The target is a STAS domain-containing protein from Pseudomonadota.

Target sequence: MSIPGLHLTQIGSGDFLLEPSRSLNICDQDQLIERIATRLQQARASRLYYDLAEQAIIDPVYYAWLNALARTTGAINVRMVCVHMQPTAAFALAQFTHEIPAFETALDISGWQRTEQ

Starting minibinder sequence: NNSGVSPNFLQYFFDLVPLVDEYLFKGKPSEEEIMEEMKERMSLLDRKAMLKFVEELVEAFKDSDTEDKEVAEKMLEIMKKIV

Predicted structure:
């Protein structure tokens, strides 16, 4: 049974991509996090990429959600990396400077950009 | 080394925002000091990617009338000078 409001896809050995939909409801965080962590543990995951491509705004509630998820995935030895952060979201996040986030960030999944020839 | 954009790319962005904000509010650090720090920390590939990222930011704020737009526009001005 899929987890409502998101797709969780294996994209490599131990690597998972979480793609939240617009309908993802983070109000019941503990249950949602438990479902995600269970899937990651069953698959022996080591890394979770959280796709922020659809999130133009990261407000304090969403930031708390990302940190809560990252703390749980960290506790089960899964590195959480937020990817595809929009410039507006990154700008908002830059202004939440009093706390080190529990998640890592990268521009994209590869961490690379090919040089133009 | 052309392995791509640094894994620290977003950290460079997170550091740039308050530097520019402080410059606009207090006049320190100077624009030139910010430029030199960014050139020291970022490769040319990083700076080109940062320019594109900040261009997208400015476009997103084009209809805004806030201090955020002013910060973004100054960030763009600085990045254009070091790419």
């Amino acid at each position: 049974m899929s987890i409502p409001g998101l797709h969780l896809t294996q994209i490599g050995s131990g690597d998972f991509l979480l793609e939240p939909s617009r309908s993802l409801n983070i109000c019941d965080q503990d249950q949602l996090i438990e479902r995600i962590a269970t899937r990651l543990q069953q698959a022996r995951a080591s890394r979770l990429y959280y796709d922020l491509a659809e999130q133009a705004i990261i407000d304090p509630v969403y930031y708390a959600w990302l940190n809560a998820l990252a703390r749980t995935t960290g506790a089960i030895n899964v590195r959480m990396v937020c990817v595809h952060m929009q410039p507006t979201a990154a700008f908002a996040l830059a202004q939440f400077t009093h706390e080190i986030p529990a998640f890592e960030t990268a521009l994209d999944i590869s961490g690379w950009q090919r040089t133009e020839q | 080394n052309n392995s791509g954009v640094s894994p620290n790319f977003l950290q460079y962005f997170f550091d740039l925002v308050p530097l520019v904000d402080e410059y606009l509010f207090k006049g320190k650090p100077s624009e030139e000091e910010i430029m030199e720090e960014m050139k020291e920390r970022m490769s040319l590939l990083d700076r080109k990617a940062m320019l594109k990222f900040v261009e997208e930011l400015v476009e997103a704020f084009k209809d805004s009338d806030t201090e955020d737009k002013e910060v973004a526009e100054k960030m763009l001005e600085i990045m254009k000078k070091i790419v």

All structures and binding effects described here are computed predictions, with none measured in a laboratory.

## Step 1: Positions 56 and 75

What does E56→Q + M75→A do to the starting binder? Predicted affinity decreases. Position 56, in helix 3, grazes target P87 either way, while shortening position 75, in helix 4, removes a faint contact with target F91. Binder N2 gains a hydrogen bond to target R114, so the contacts offer no clear explanation.

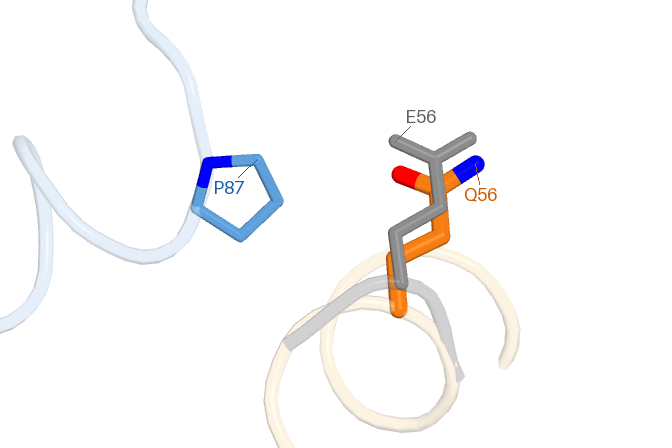
E56→Q beside target P87, with the old side chain gray, the new one orange and target residues blue. These views use one predicted model apiece and draw its polar contacts as dashes; only those that persist from model to model count as bonds in the text.

## Step 2: Position 53

How does F53→L fare in helix 3? It decreases predicted affinity. Phenylalanine rests against target P87 and A90, whereas leucine reaches only P87, suggesting that the broader ring covers this nonpolar patch better.

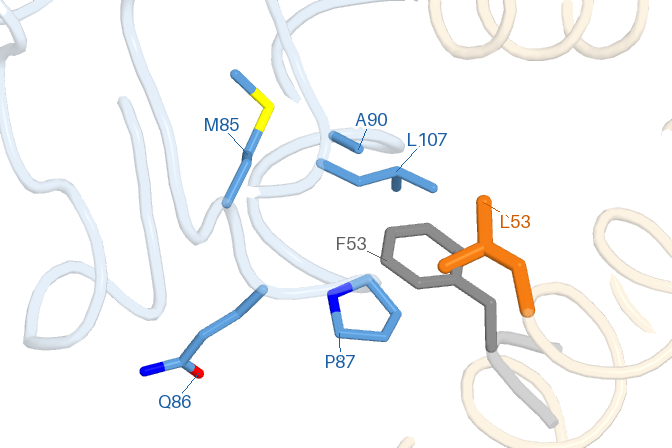
F53→L near target P87, A90 and L107.

## Step 3: Positions 14 and 68

What follows from F14→H + D68→R? Predicted affinity increases, and this becomes the parent sequence for further swaps. In helix 1, binder F14 touched target M85, A90, L93 and A94. Histidine keeps A94 and uses its polar ring to hydrogen-bond to the backbone of target T97.

Binder position 68 stays against target F91 but loses its hydrogen bond to target Q95, while binder N2 gains one to target D108. Either swap, or both, could account for the gain.

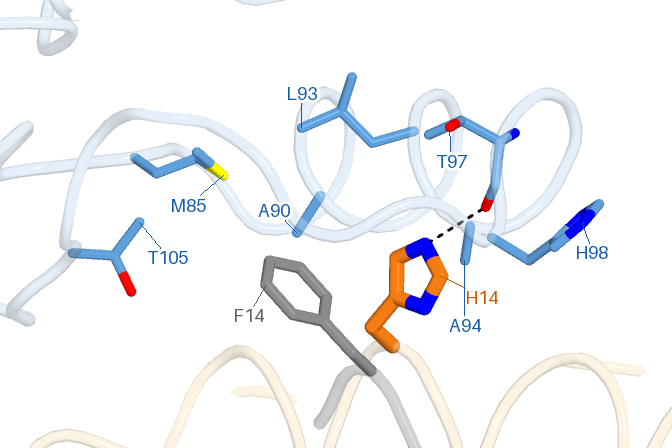
F14→H among target L93, A94 and T97.

## Step 4: Position 14

What if the new histidine changes through H14→L? Predicted affinity decreases, so histidine stays. Leucine meets target L93 and A94, but its side chain cannot hydrogen-bond to target T97. Binder N2 also lets go of target L107 and D108. A polar link appears more useful at position 14 than extra nonpolar contact.

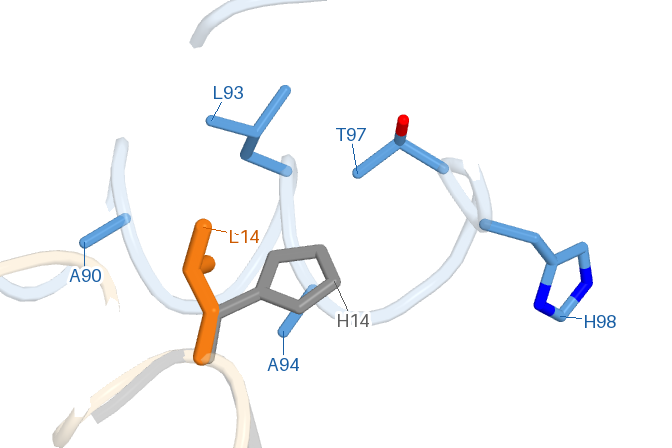
H14→L beside target L93, A94 and T97.

## Step 5: Position 10

How does helix 1 respond to L10→F? Predicted affinity increases, and F10 joins H14 and R68 in the parent sequence. Leucine touched target M85 and T105, and phenylalanine extends that reach to A90, A106 and L107. The larger ring probably fills the space between the target's helix and strand more completely.

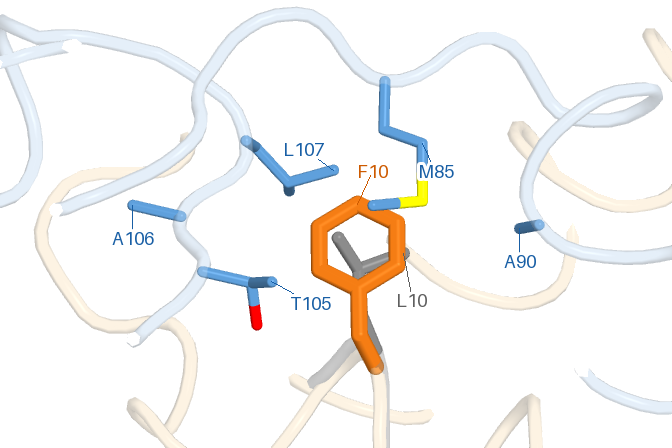
L10→F among target M85, A90, T105, A106 and L107.

## Step 6: Position 13

What happens with F13→E? Predicted affinity decreases sharply. Binder F13 lay against target A90 and F91, and with glutamate the binder cannot be placed reliably. A negative charge is probably costly to bury against these nonpolar residues.

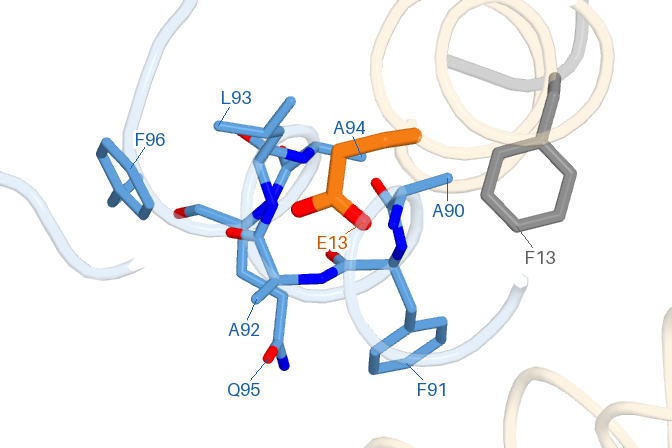
F13→E overlaid on the earlier design's pose, near target A90 and F91.

## Step 7: Position 61

What does F61→I do in helix 3? It brings a large decrease in predicted affinity. The ring contacted target T88 and F91, and the variant has no dependable binding arrangement. Isoleucine is also hydrophobic, so the ring's reach or flat shape seems to matter.

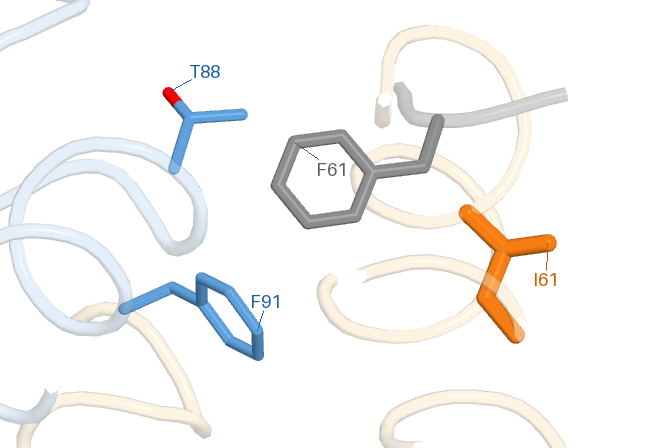
F61→I superimposed on the earlier design's pose, beside target T88 and F91.

## Step 8: Positions 3 and 10

Where does S3→L + F10→M lead? Predicted affinity decreases greatly. Binder position 3, in a loop, makes no lasting target contact in either form. Methionine at 10 keeps target M85, T105 and A106 but misses A90 and L107, and binder F53 loses target Q86. Removing the ring is a plausible cause, though neither swap is tested alone.

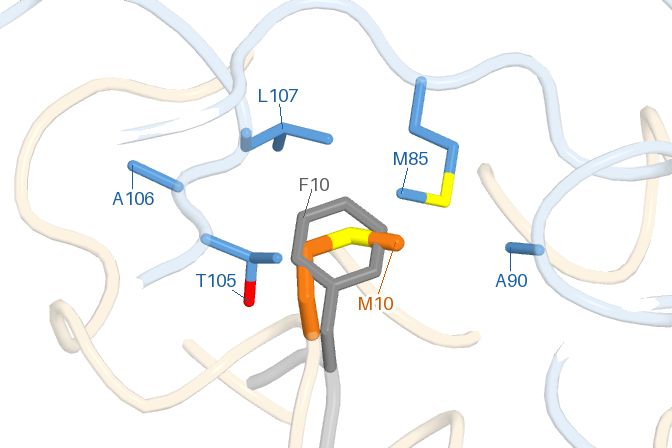
F10→M with target M85, A90, T105, A106 and L107.

## Step 9: Position 9

What comes of adding a hydroxyl through F9→Y? Predicted affinity decreases steeply. Tyrosine keeps the contact with target L107, adds T105 and A106, and hydrogen-bonds to the target's M85 backbone. Its own backbone and binder N8 both bond to target T105.

However, the binder shifts: its F10 trades target A106 and L107 for L93 and A94, and its N2 leaves L107. The new bonds apparently do not make up for the altered fit.

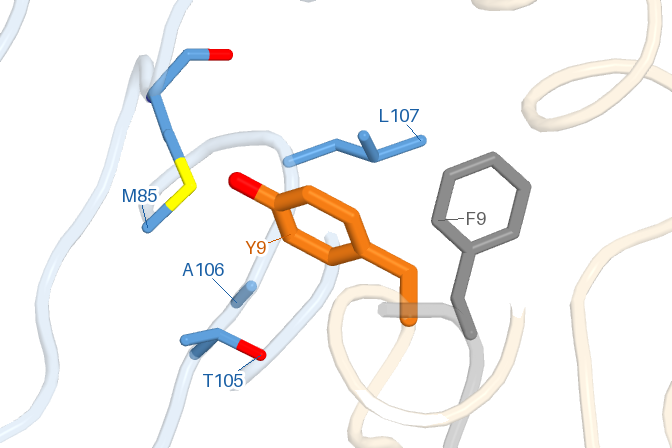
F9→Y beside target M85, T105, A106 and L107.

## Step 10: Position 13

How is a positive charge received with F13→K? The decrease in predicted affinity is large. Where phenylalanine covered target A90 and F91, lysine leaves the binder's placement uncertain. Since both charges fare badly, this spot likely needs a nonpolar partner.

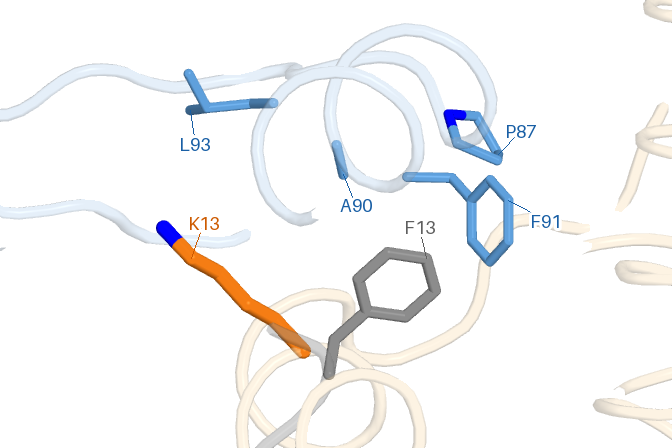
F13→K near target A90 and F91.

## Step 11: Positions 49 and 57

What does A49→G + L57→S bring to helix 3? Predicted affinity decreases markedly. Position 49 still only skims target L107, while serine at 57 keeps target P87 and F91 but loses T88. The binder moves, drawing its F10 off target A106 and L107 and onto L93. Lost nonpolar bulk and a less stable helix could both contribute.

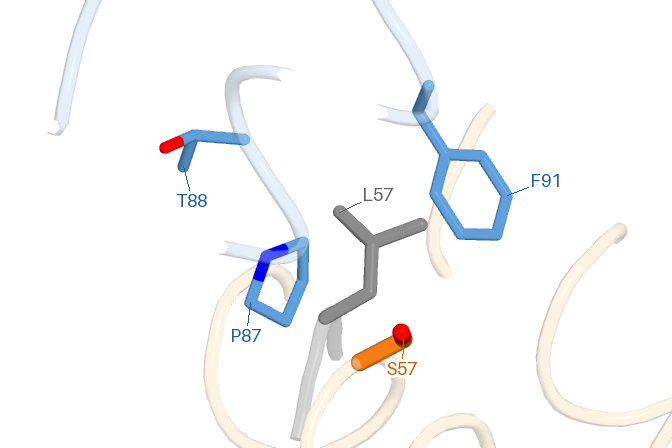
L57→S beside target P87, T88 and F91.

## Step 12: Position 9

What is the effect of F9→P? It strongly decreases predicted affinity. Position 9 exchanges target L107 for P87 as the binder repositions, and binder F10 gives up target A90 and A106 for L93 and P101. Proline restricts the backbone and may reshape the start of helix 1.

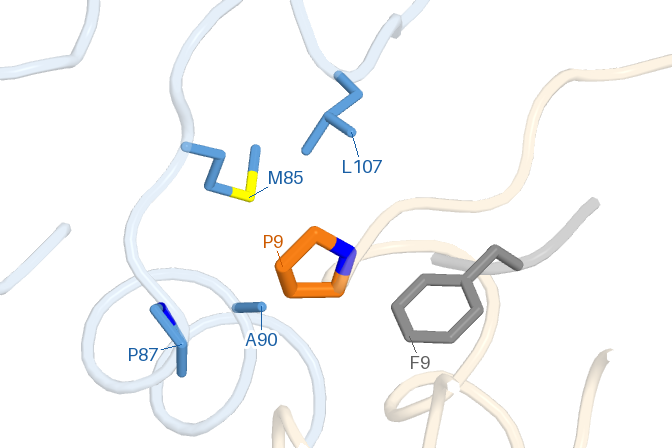
F9→P near target P87 and L107, with the old binder overlaid on the new pose.

## Step 13: Position 7

How does P7→D play out in the binder's loop? Predicted affinity is essentially unchanged, and the parent sequence keeps proline. Both residues merely brush target T105, which may explain why the swap matters so little.

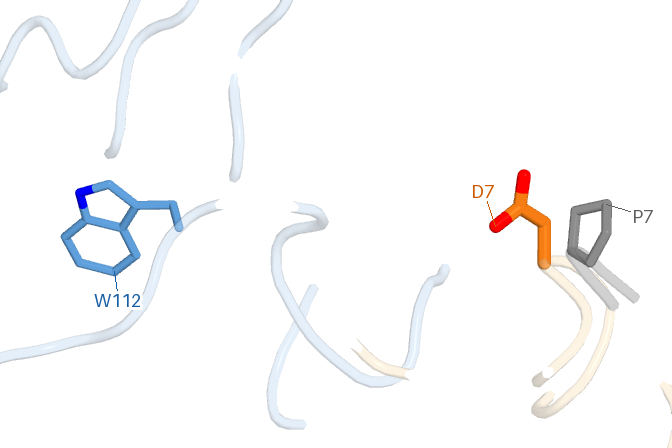
P7→D shown with target W112.

## Step 14: Position 57

What if L57→F introduces a ring? Predicted affinity decreases substantially. Phenylalanine retains target P87 and F91 but loses T88. Binder F61 also parts from target F91, and binder N2 from target L107. The added bulk may crowd the neighboring F61.

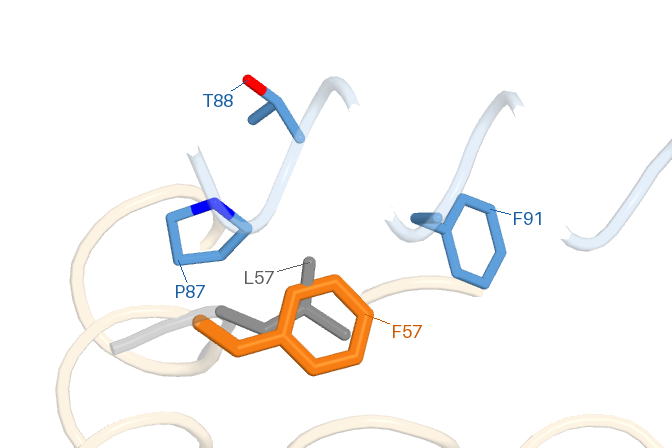
L57→F next to target P87, T88 and F91.

## Step 15: Positions 3 and 57

How does S3→L + L57→Y turn out? Predicted affinity decreases by a wide margin, and no trustworthy pose emerges. Binder S3 had no stable target contact, whereas L57 sat against target P87, T88 and F91. That casts suspicion on the bulky tyrosine without isolating its effect.

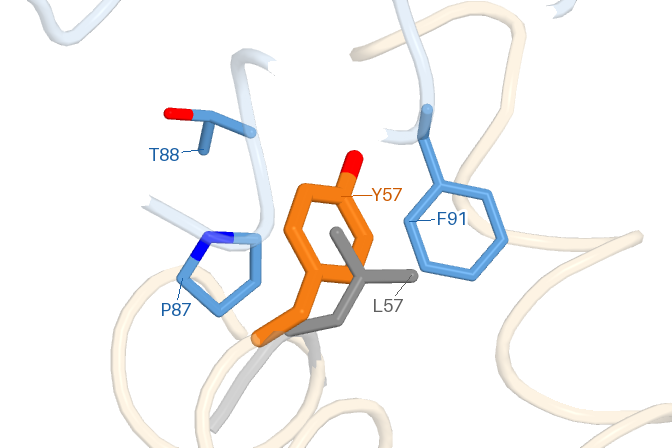
L57→Y near target P87, T88 and F91.

## Step 16: Positions 53 and 60

What results from F53→L + A60→E? A large decrease in predicted affinity follows. In the parent sequence, F53 spans target Q86, P87, A90 and L107, but leucine holds only P87. Position 60 stays at the edge of target T88.

The binder shifts, and although its F9 gains target M85, Q86 and P87, its F10 loses A106 and L107 and its H14 loses A94. The leucine's shorter reach echoes step 2, but the glutamate may contribute too.

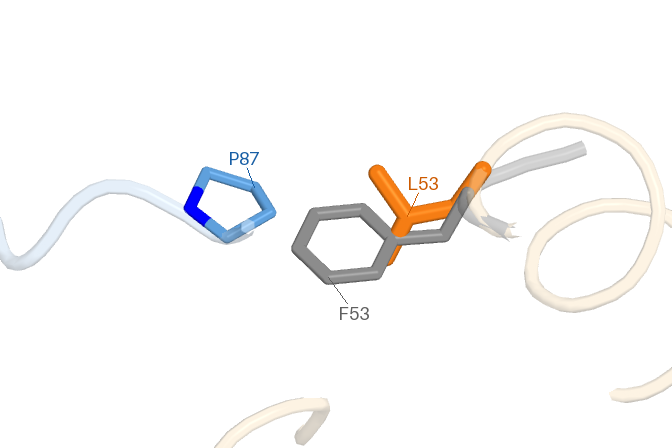
F53→L beside target P87, with the old binder superimposed on the new pose.

## Step 17: Positions 9 and 10

What happens when neighbors change in F9→Y + F10→Q? Predicted affinity decreases sharply, and the binder's position becomes uncertain. Both original rings touched target L107, with F10 also reaching across to target M85 and A90. Tyrosine alone was already costly, and polar glutamine probably suits this mostly nonpolar site poorly.

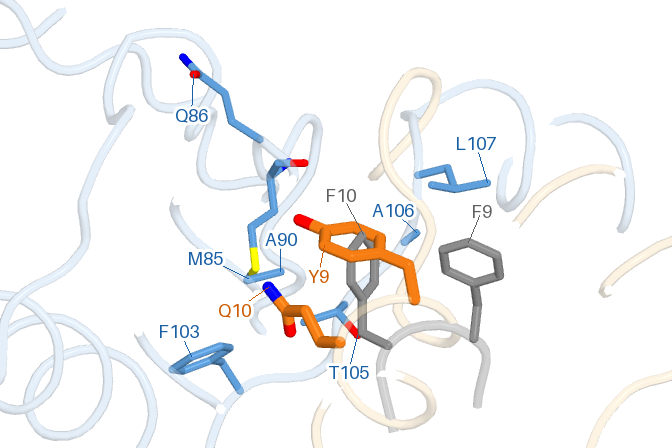
F9→Y + F10→Q laid over the earlier design's pose, near target M85, A90, T105 and L107.

## Step 18: Position 57

How does the more flexible side chain of L57→M perform? Predicted affinity decreases. Like serine and phenylalanine here, methionine touches target P87 and F91 but misses T88. Leucine's branched shape seems to matter in addition to its hydrophobicity.

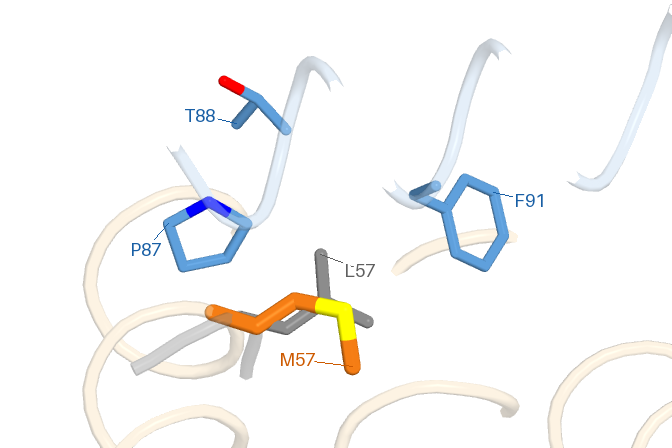
L57→M with target P87, T88 and F91.

## Step 19: Positions 53 and 71

What does F53→L + V71→M yield? The pair decreases predicted affinity. In helix 4, methionine keeps target F91 and adds Q95, while leucine at 53 again reaches only target P87. The binder settles differently: its V5 forms a backbone hydrogen bond with target M85, but its N2 and F9 lose target L107 and its F10 loses target A90. The gains seem too small to offset the losses.

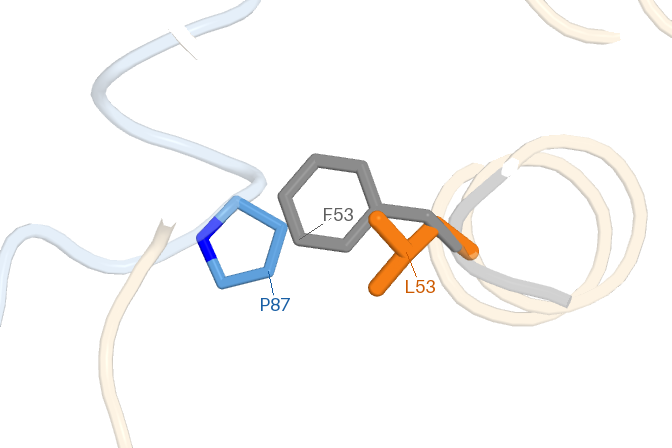
F53→L near target P87, with the old binder placed on the new pose.

## What this target wants

The best design comes from step 5 and carries L10→F + F14→H + D68→R. Its predicted affinity is higher than the starting binder's, and its interface is modelled with confidence.

Final sequence: NNSGVSPNFFQYFHDLVPLVDEYLFKGKPSEEEIMEEMKERMSLLDRKAMLKFVEELVEAFKDSDTERKEVAEKMLEIMKKIV

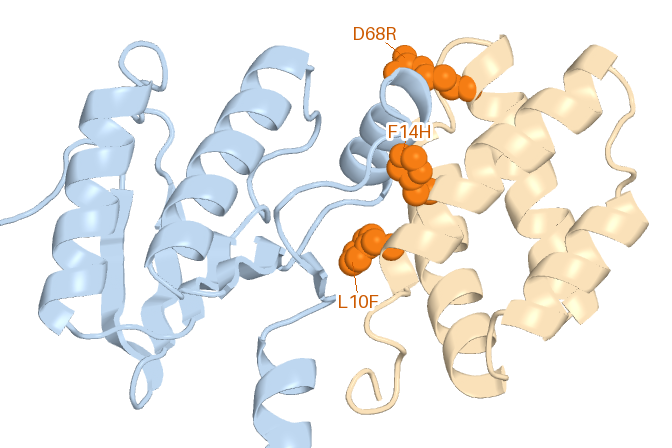
The final complex, with the target pale blue, the binder pale orange and side chains that differ from the start as orange spheres.

The predictions favor a largely hydrophobic face covering target P87, T88, A90, F91 and A94 and extending to M85 and T105 through L107. On binder helix 1, that means phenylalanine at 9 against target L107, at 10 between the target's helix and strand, and at 13 over target A90 and F91. Position 14 does better with histidine, which can hydrogen-bond to the target's T97 backbone, than with leucine.

On binder helix 3, the predictions favor phenylalanine at 53 and 61, with leucine at 57 fitting target P87, T88 and F91. Binder V17, R68 and V71 also surround target F91, while binder N2 and V5 meet target L107, though their individual contributions are untested.

The computed results argue against charge at binder position 13, smaller side chains in place of the interface rings, a hydroxyl on the ring at 9, and a different size or shape at 57. New contacts deserve caution when they move the binder, since every such shift here comes with lower predicted affinity.